Q: What is the target, and where does the binder sit?

A: It is a polyketide cyclase from Streptomyces, possibly one domain of the full protein. The binder, a nanobody, lies across several strands and their neighboring loops. All structures and outcomes here come from a computational model, so they are plausible predictions that no experiment has checked.

Q: The target sequence is: MSGSIAQGTSQTHGNAHILHFLVRLPKRMEDVWPAVATPEGLSGWCTAVGFLQPRLDGAVSLPELGSGRVTAWDVDRVAEYTLEGGGRLRFHLERDGDTASVLRFTREFRGEGENEAVWRTRFERLIEYLGRG

The starting nanobody, numbered sequentially along its chain, is: QVQLVESGGGLVQPGGSLRLSCVASGFTISNDVMNWFRQAPGKEREFVAGVHFGSSNTYYADSVKGRFTVSRDDAKNTVYLQMNSLKPEDTGVYYCKRFSITTADSLWGQGTQVTVSS

Modelled complex:
């Protein structure tokens, strides 16, 4: 079984945007966690990481997206990064049987430059990144 | 108090080079994330390049990879941006930004103008 993007939607209210993705992954949530919760993981598929303190209220810098704080941190389940002027990224992993997981992703931001297609490409890279092991 | 001051901008022909400096005063750059951004007229600021001083890791926007290099001089409390093979698309005001990992606060410089024109 390979990974797949099961759902991707977008909502816009003025200049504020919310993207939602549901990604089915052929790995347990504990094995996916490092991909969304470490500098090595995020920089391998998602975006450059300047710095990440992996704890609630830790500092985070994602230079292409913004800098701010970790606003949710539940190991193996939730990593949320809230960025001053750069919106929010939330990675929420759920168990799906013994060997798989579902990633619920939310991206909130203002302005232009990000869209559903950019994030769909990023999640295709995540699936490939996890396949390489 | 604390501030960042950029310098080294100017007018240069396509293919030329410039080196920008960002001097910090009022604090020592030690475990901060230091970034360069640029802004062309009518556009939003965009990330160019940066370095995390604690780890010395550097990172670059795709549009400048291979042409721009970030470096530092700790004794002078300074971050540099070496810009080679400049293109008209590189024109804009270049800003230095400090992100403190201790306070999660950002500090911006006032910028230095780079104009690439024949």
């Amino acid at each position: 079984m390979s990974g797949s993007i099961a759902q991707g939607t977008s909502q816009t209210h003025g200049n504020a945007h919310i993207l939602h993705f549901l990604v089915r992954l052929p790995k347990r949530m504990e094995d996916v966690w490092p991909a969304v919760a470490t500098p090595e993981g995020l920089s391998g598929w998602c975006t450059a990481v300047g710095f990440l303190q992996p704890r609630l209220d830790g500092a985070v810098s994602l230079p292409e997206l913004g800098s701010g704080r970790v606003t949710a941190w539940d190991v193996d389940r939730v990593a949320e990064y809230t960025l001053e002027g750069g919106g929010r990224l939330r990675f929420h992993l759920e168990r799906d049987g013994d060997t798989a997981s579902v990633l619920r992703f939310t991206r909130e931001f203002r302005g232009e430059g990000e869209n559903e297609a950019v994030w769909r490409t990023r999640f295709e890279r995540l699936i490939e990144y996890l396949g390489r092991g | 108090q604390v501030q960042l001051v950029e310098s080294g901008g100017g007018l240069v022909q396509p293919g030329g080079s410039l080196r920008l400096s960002c001097v910090a005063s009022g604090f020592t750059i030690s475990n901060d994330v230091m970034n360069w951004f640029r802004q062309a007229p009518g556009k939003e600021r965009e990330f160019v390049a940066g370095v995390h001083f604690g780890s010395s890791n550097t990172y670059y926007a795709d549009s400048v990879k291979g042409r721009f290099t970030v470096s530092r001089d700790d004794a002078k409390n300074t971050v540099y941006l070496q810009m080679n093979s400049l293109k008209p698309e590189d024109t804009g005001v270049y800003y230095c930004k400090r992100f403190s990992i201790t306070t999660a606060d950002s500090l911006w410089g006032q910028g230095t103008q780079v104009t690439v024109s024949s």

The first mutation is F99→T, in the nanobody's CDR3. F99 rests against target A59, V60, S61 and S67. What happens?

A: The modelled interface deteriorates, and the mutant cannot be placed reliably on the target. Those mostly small target side chains probably leave room for a broad ring, which threonine cannot fill. F99 stays.

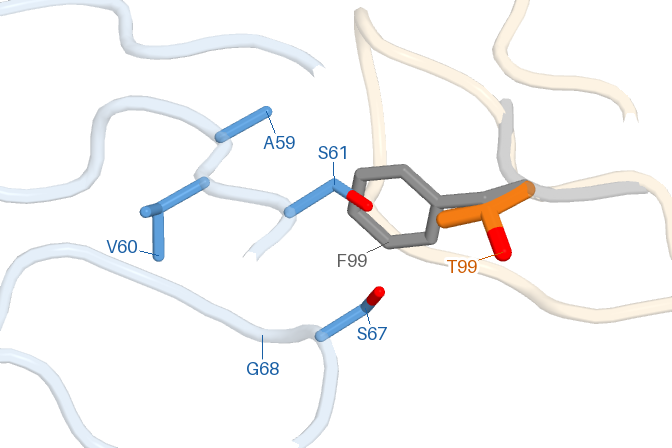
F99→T overlaid on the parent pose near A59, V60, S61 and S67, with the old side chain gray, the new one orange and target residues blue. The close-ups each come from a single predicted structure, whose polar contacts are dashed; the text goes by what most predictions agree on, which may be fewer bonds.

Q: V33 in CDR1 touches target F51 and S61. What does V33→E do?

A: It is predicted to be damaging, and leaves the pose uncertain. Valine offers a nonpolar surface to the ring of F51, whereas glutamate would likely bury a charge there without a partner. The parent sequence keeps V33.

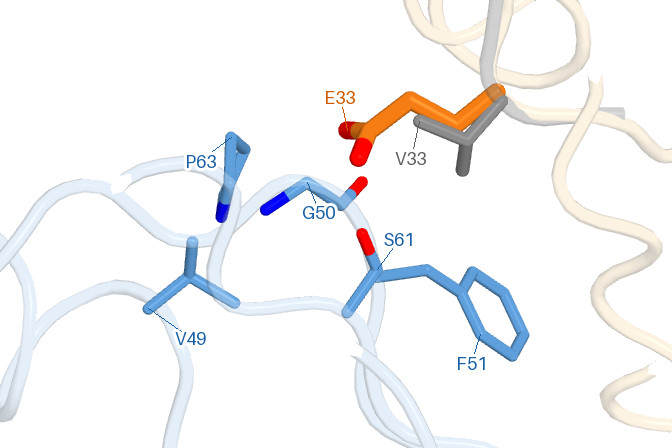
V33→E overlaid on the parent pose, with target G50, F51, S61 and P63.

Q: And Y59→H in CDR2, where the tyrosine lies against target G50 and P63?

A: The modelled interface deteriorates, with no dependable placement for the nanobody. Glycine and proline both make good resting surfaces for an aromatic ring, and the smaller, more polar histidine may cover them less well.

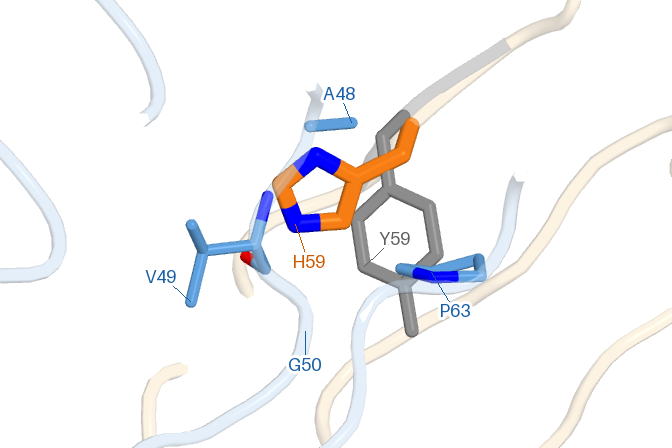
Y59→H overlaid on the parent pose, near target G50 and P63.

Q: What about Y59→D, at the same contact with G50 and P63?

A: This too is predicted to be damaging, and no clear pose emerges. Aspartate removes the ring and brings a charge to an uncharged patch. Both results suggest a need for tyrosine's broad face, so Y59 remains.

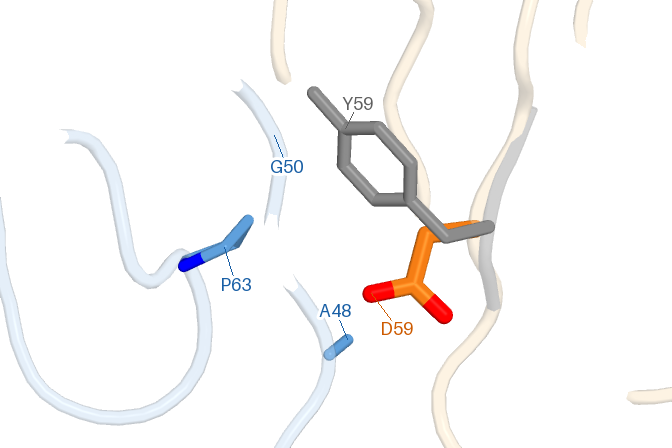
Y59→D overlaid on the parent pose, with target A48, G50 and P63.

Q: F53 in CDR2 makes no consistent contact with the target. How does F53→M fare?

A: The modelled interface improves, and M53 enters the parent sequence. Methionine makes no consistent contact either, so the contacts do not explain the gain. A more flexible side chain might help the loop settle beside the nanobody's H52, which touches target F51.

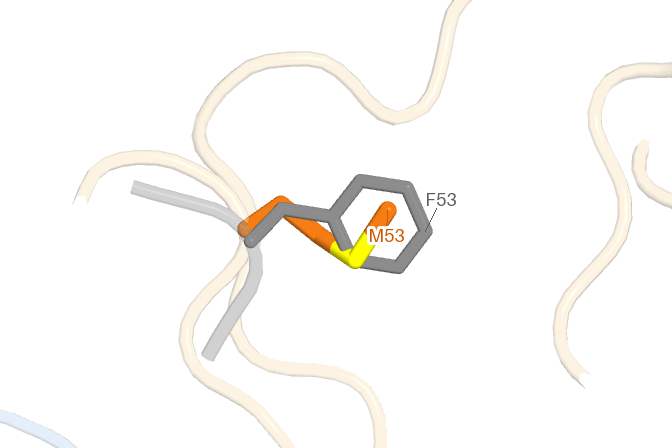
F53→M, with no target residue close enough to draw.

Q: In this parent, F99 covers target A59, V60, S61, S67 and G68. What does F99→L give?

A: A modelled interface that deteriorates. The nanobody adopts a different pose, with L99 against target D57, R69 and T71. Leucine is hydrophobic but has no flat face, so shape seems to matter at the original patch. F99 is retained.

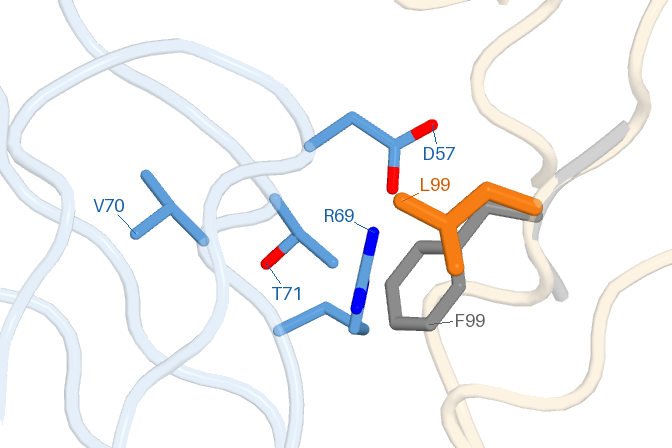
F99→L with the earlier binder overlaid on the new pose, near target D57, R69, V70 and T71.

Q: How about N31→D in CDR1, where the asparagine has no lasting contact with the target?

A: That is predicted to be advantageous, and D31 is carried forward with M53. The aspartate also stays clear of the target. It adds a negative charge with little change in shape, which could affect the loop or longer-range electrostatics, but no contact accounts for the result.

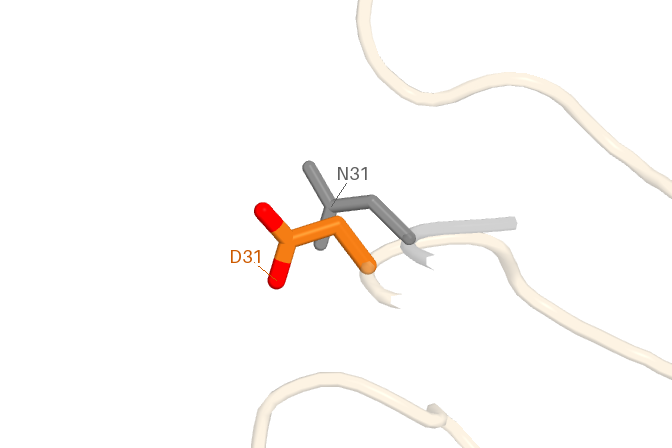
N31→D, with no target residue within drawing range.

Q: With M53 and D31 in place, F99 sits on target A59, V60, S61 and S67. What does F99→T do here?

A: The modelled interface deteriorates sharply, and the pose becomes unreliable. The mutations elsewhere apparently cannot make up for the missing ring.

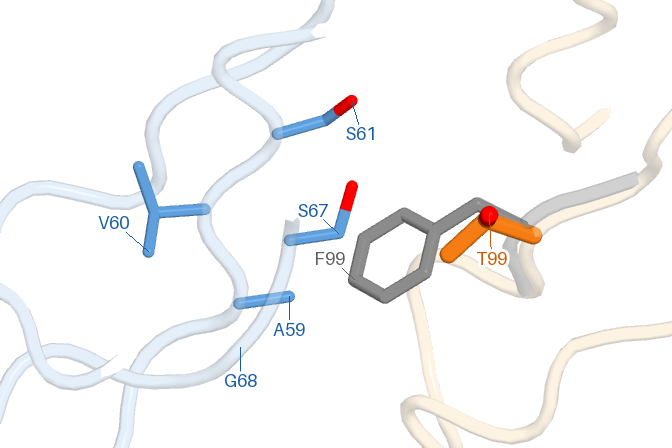
F99→T overlaid on the parent pose, with target A59, V60, S61, S67 and G68.

Q: F99→Y keeps a ring at that same patch and adds a hydroxyl. What is the result?

A: It is predicted to be severely damaging, with no trustworthy placement. Being aromatic is therefore not enough. The hydroxyl may crowd the site, or be shut away from water without a hydrogen-bond partner.

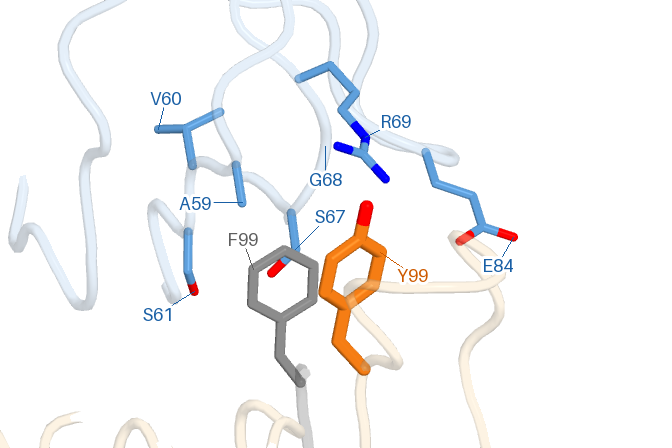
F99→Y, with target A59, V60, S61, S67, R69 and E84.

Q: And F99→V, putting a small nonpolar side chain where the ring meets A59, V60, S61 and S67?

A: Again the modelled interface deteriorates greatly and the pose is unresolved. Valine resembles threonine in shape but has no hydroxyl, so polarity alone is unlikely to explain the threonine result. Both probably fall short of spanning the patch. The parent sequence is unchanged.

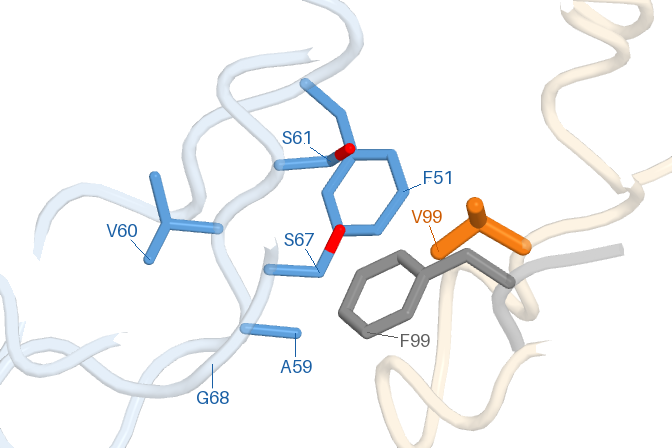
F99→V, with target F51, A59, V60, S61, S67 and G68.

Q: A104 in CDR3 touches target R69. What follows from A104→V?

A: The modelled interface improves, and V104 joins the parent sequence. It keeps the contact with R69 and extends to target A59 and G68. The nanobody's I101 also gains contact with A59, while its T103 loses a backbone hydrogen bond to R69. The extra methyl groups probably fill space beside the F99 patch, and the closer fit seems to outweigh the lost bond.

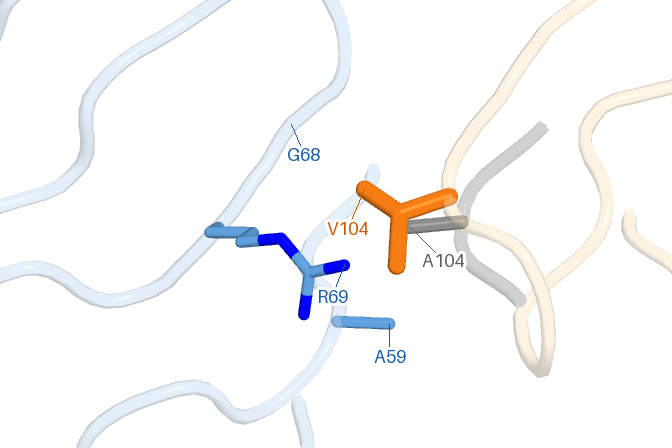
A104→V, with target A59, G68 and R69.

Q: N57 in CDR2 has no regular contact with the target. What is the effect of N57→I?

A: The prediction is that it is damaging, so N57 stays. Isoleucine finds no regular contact either, leaving the cause unclear. It may simply expose a hydrophobic group where a polar one suits the loop.

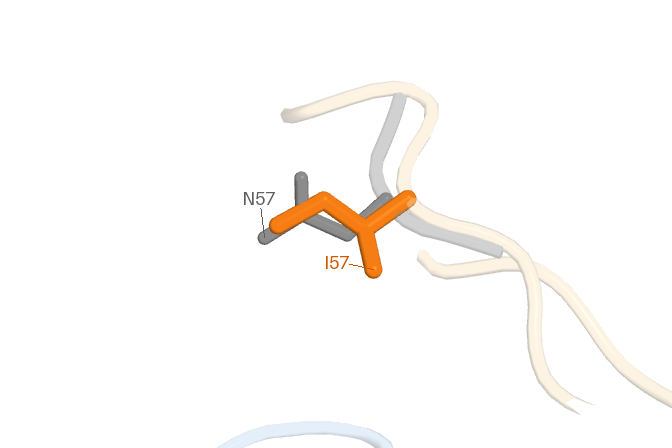
N57→I, with no target residue near enough to show.

Q: Now that V104 is present, F99 lies over target A59, V60, S61, S67 and G68. How does F99→T fare in this setting?

A: It is predicted to be highly damaging, and the nanobody has no well-defined pose. V104 shares some of the ring's target neighbors, but it appears to supplement F99 without being able to replace it.

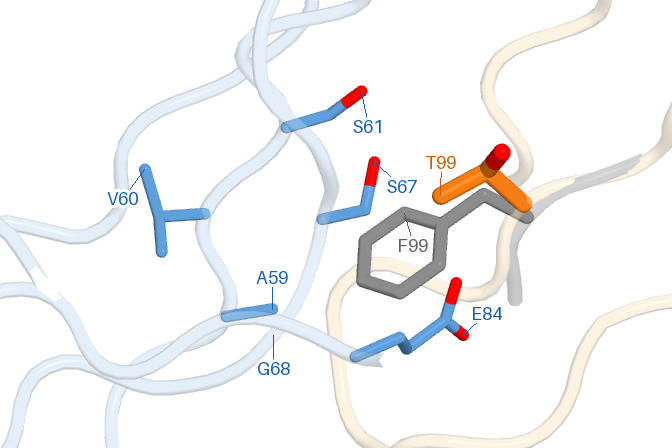
F99→T overlaid on the parent pose, with target A59, V60, S61, S67, G68 and E84.

Q: What about T102→P in CDR3, where the threonine does not consistently touch the target?

A: The modelled interface deteriorates, and T102 is kept. Proline makes no consistent contact itself, and the nanobody's V33 loses its contact with target F51. Proline restricts the backbone and removes an amide hydrogen, so it may reshape CDR3 enough to shift the neighboring loop.

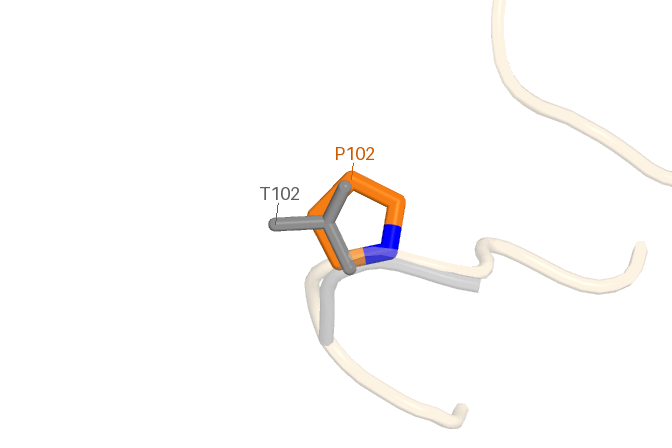
T102→P, with no target residue close enough to appear.

Q: N35 in CDR1 only grazes target S61 and P63. What does N35→S do?

A: It is predicted to be very damaging, and is not adopted. S35 has no persistent target contact, and the nanobody's V33 comes away from target G50 and F51. Elsewhere, its E44 meets target G111 and hydrogen-bonds to the backbone of E112, and its Y59 hydrogen-bonds to the backbone of G50. These gains do not compensate. Asparagine may support the arrangement around V33 in a way the shorter serine cannot.

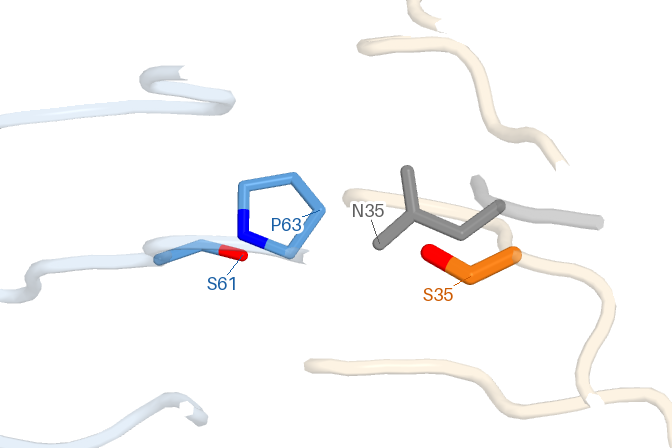
N35→S, with target S61 and P63.

Q: Which design comes out best overall?

A: The one combining F53→M, N31→D and A104→V. Its modelled interface improves greatly on the starting one and is predicted with confidence. Its sequence is: QVQLVESGGGLVQPGGSLRLSCVASGFTISDDVMNWFRQAPGKEREFVAGVHMGSSNTYYADSVKGRFTVSRDDAKNTVYLQMNSLKPEDTGVYYCKRFSITTVDSLWGQGTQVTVSS

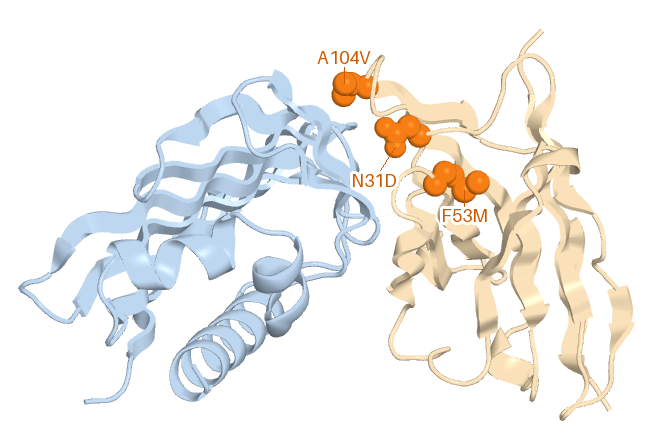
The final complex, with the target pale blue, the nanobody pale orange and side chains that differ from the start as orange spheres.

Q: What does this target want from a binder?

A: The predictions favor close, largely nonpolar coverage of its strands. On the nanobody, that means phenylalanine at 99 over target A59, V60, S61, S67 and G68, with valine at 104 reaching A59, G68 and R69. They also favor a compact nonpolar residue at 33 against target G50, F51 and S61, and tyrosine at 59 against G50 and P63.

Other nanobody contacts in the final model are untested by mutation. F47 meets target P63 and E64, H52 meets F51, and I101 meets F51 and A59. Target E84 forms a salt bridge with K97 and a hydrogen bond with S106.

Away from the main contacts, the predictions favor M53 and D31, for uncertain reasons, along with keeping N35, N57 and T102. They weigh against a smaller or hydroxyl-bearing side chain at 99, a negative charge at 33 or 59, histidine at 59, and proline at 102. Extra hydrogen bonds appear to be a poor trade when they cost nonpolar contact around target F51.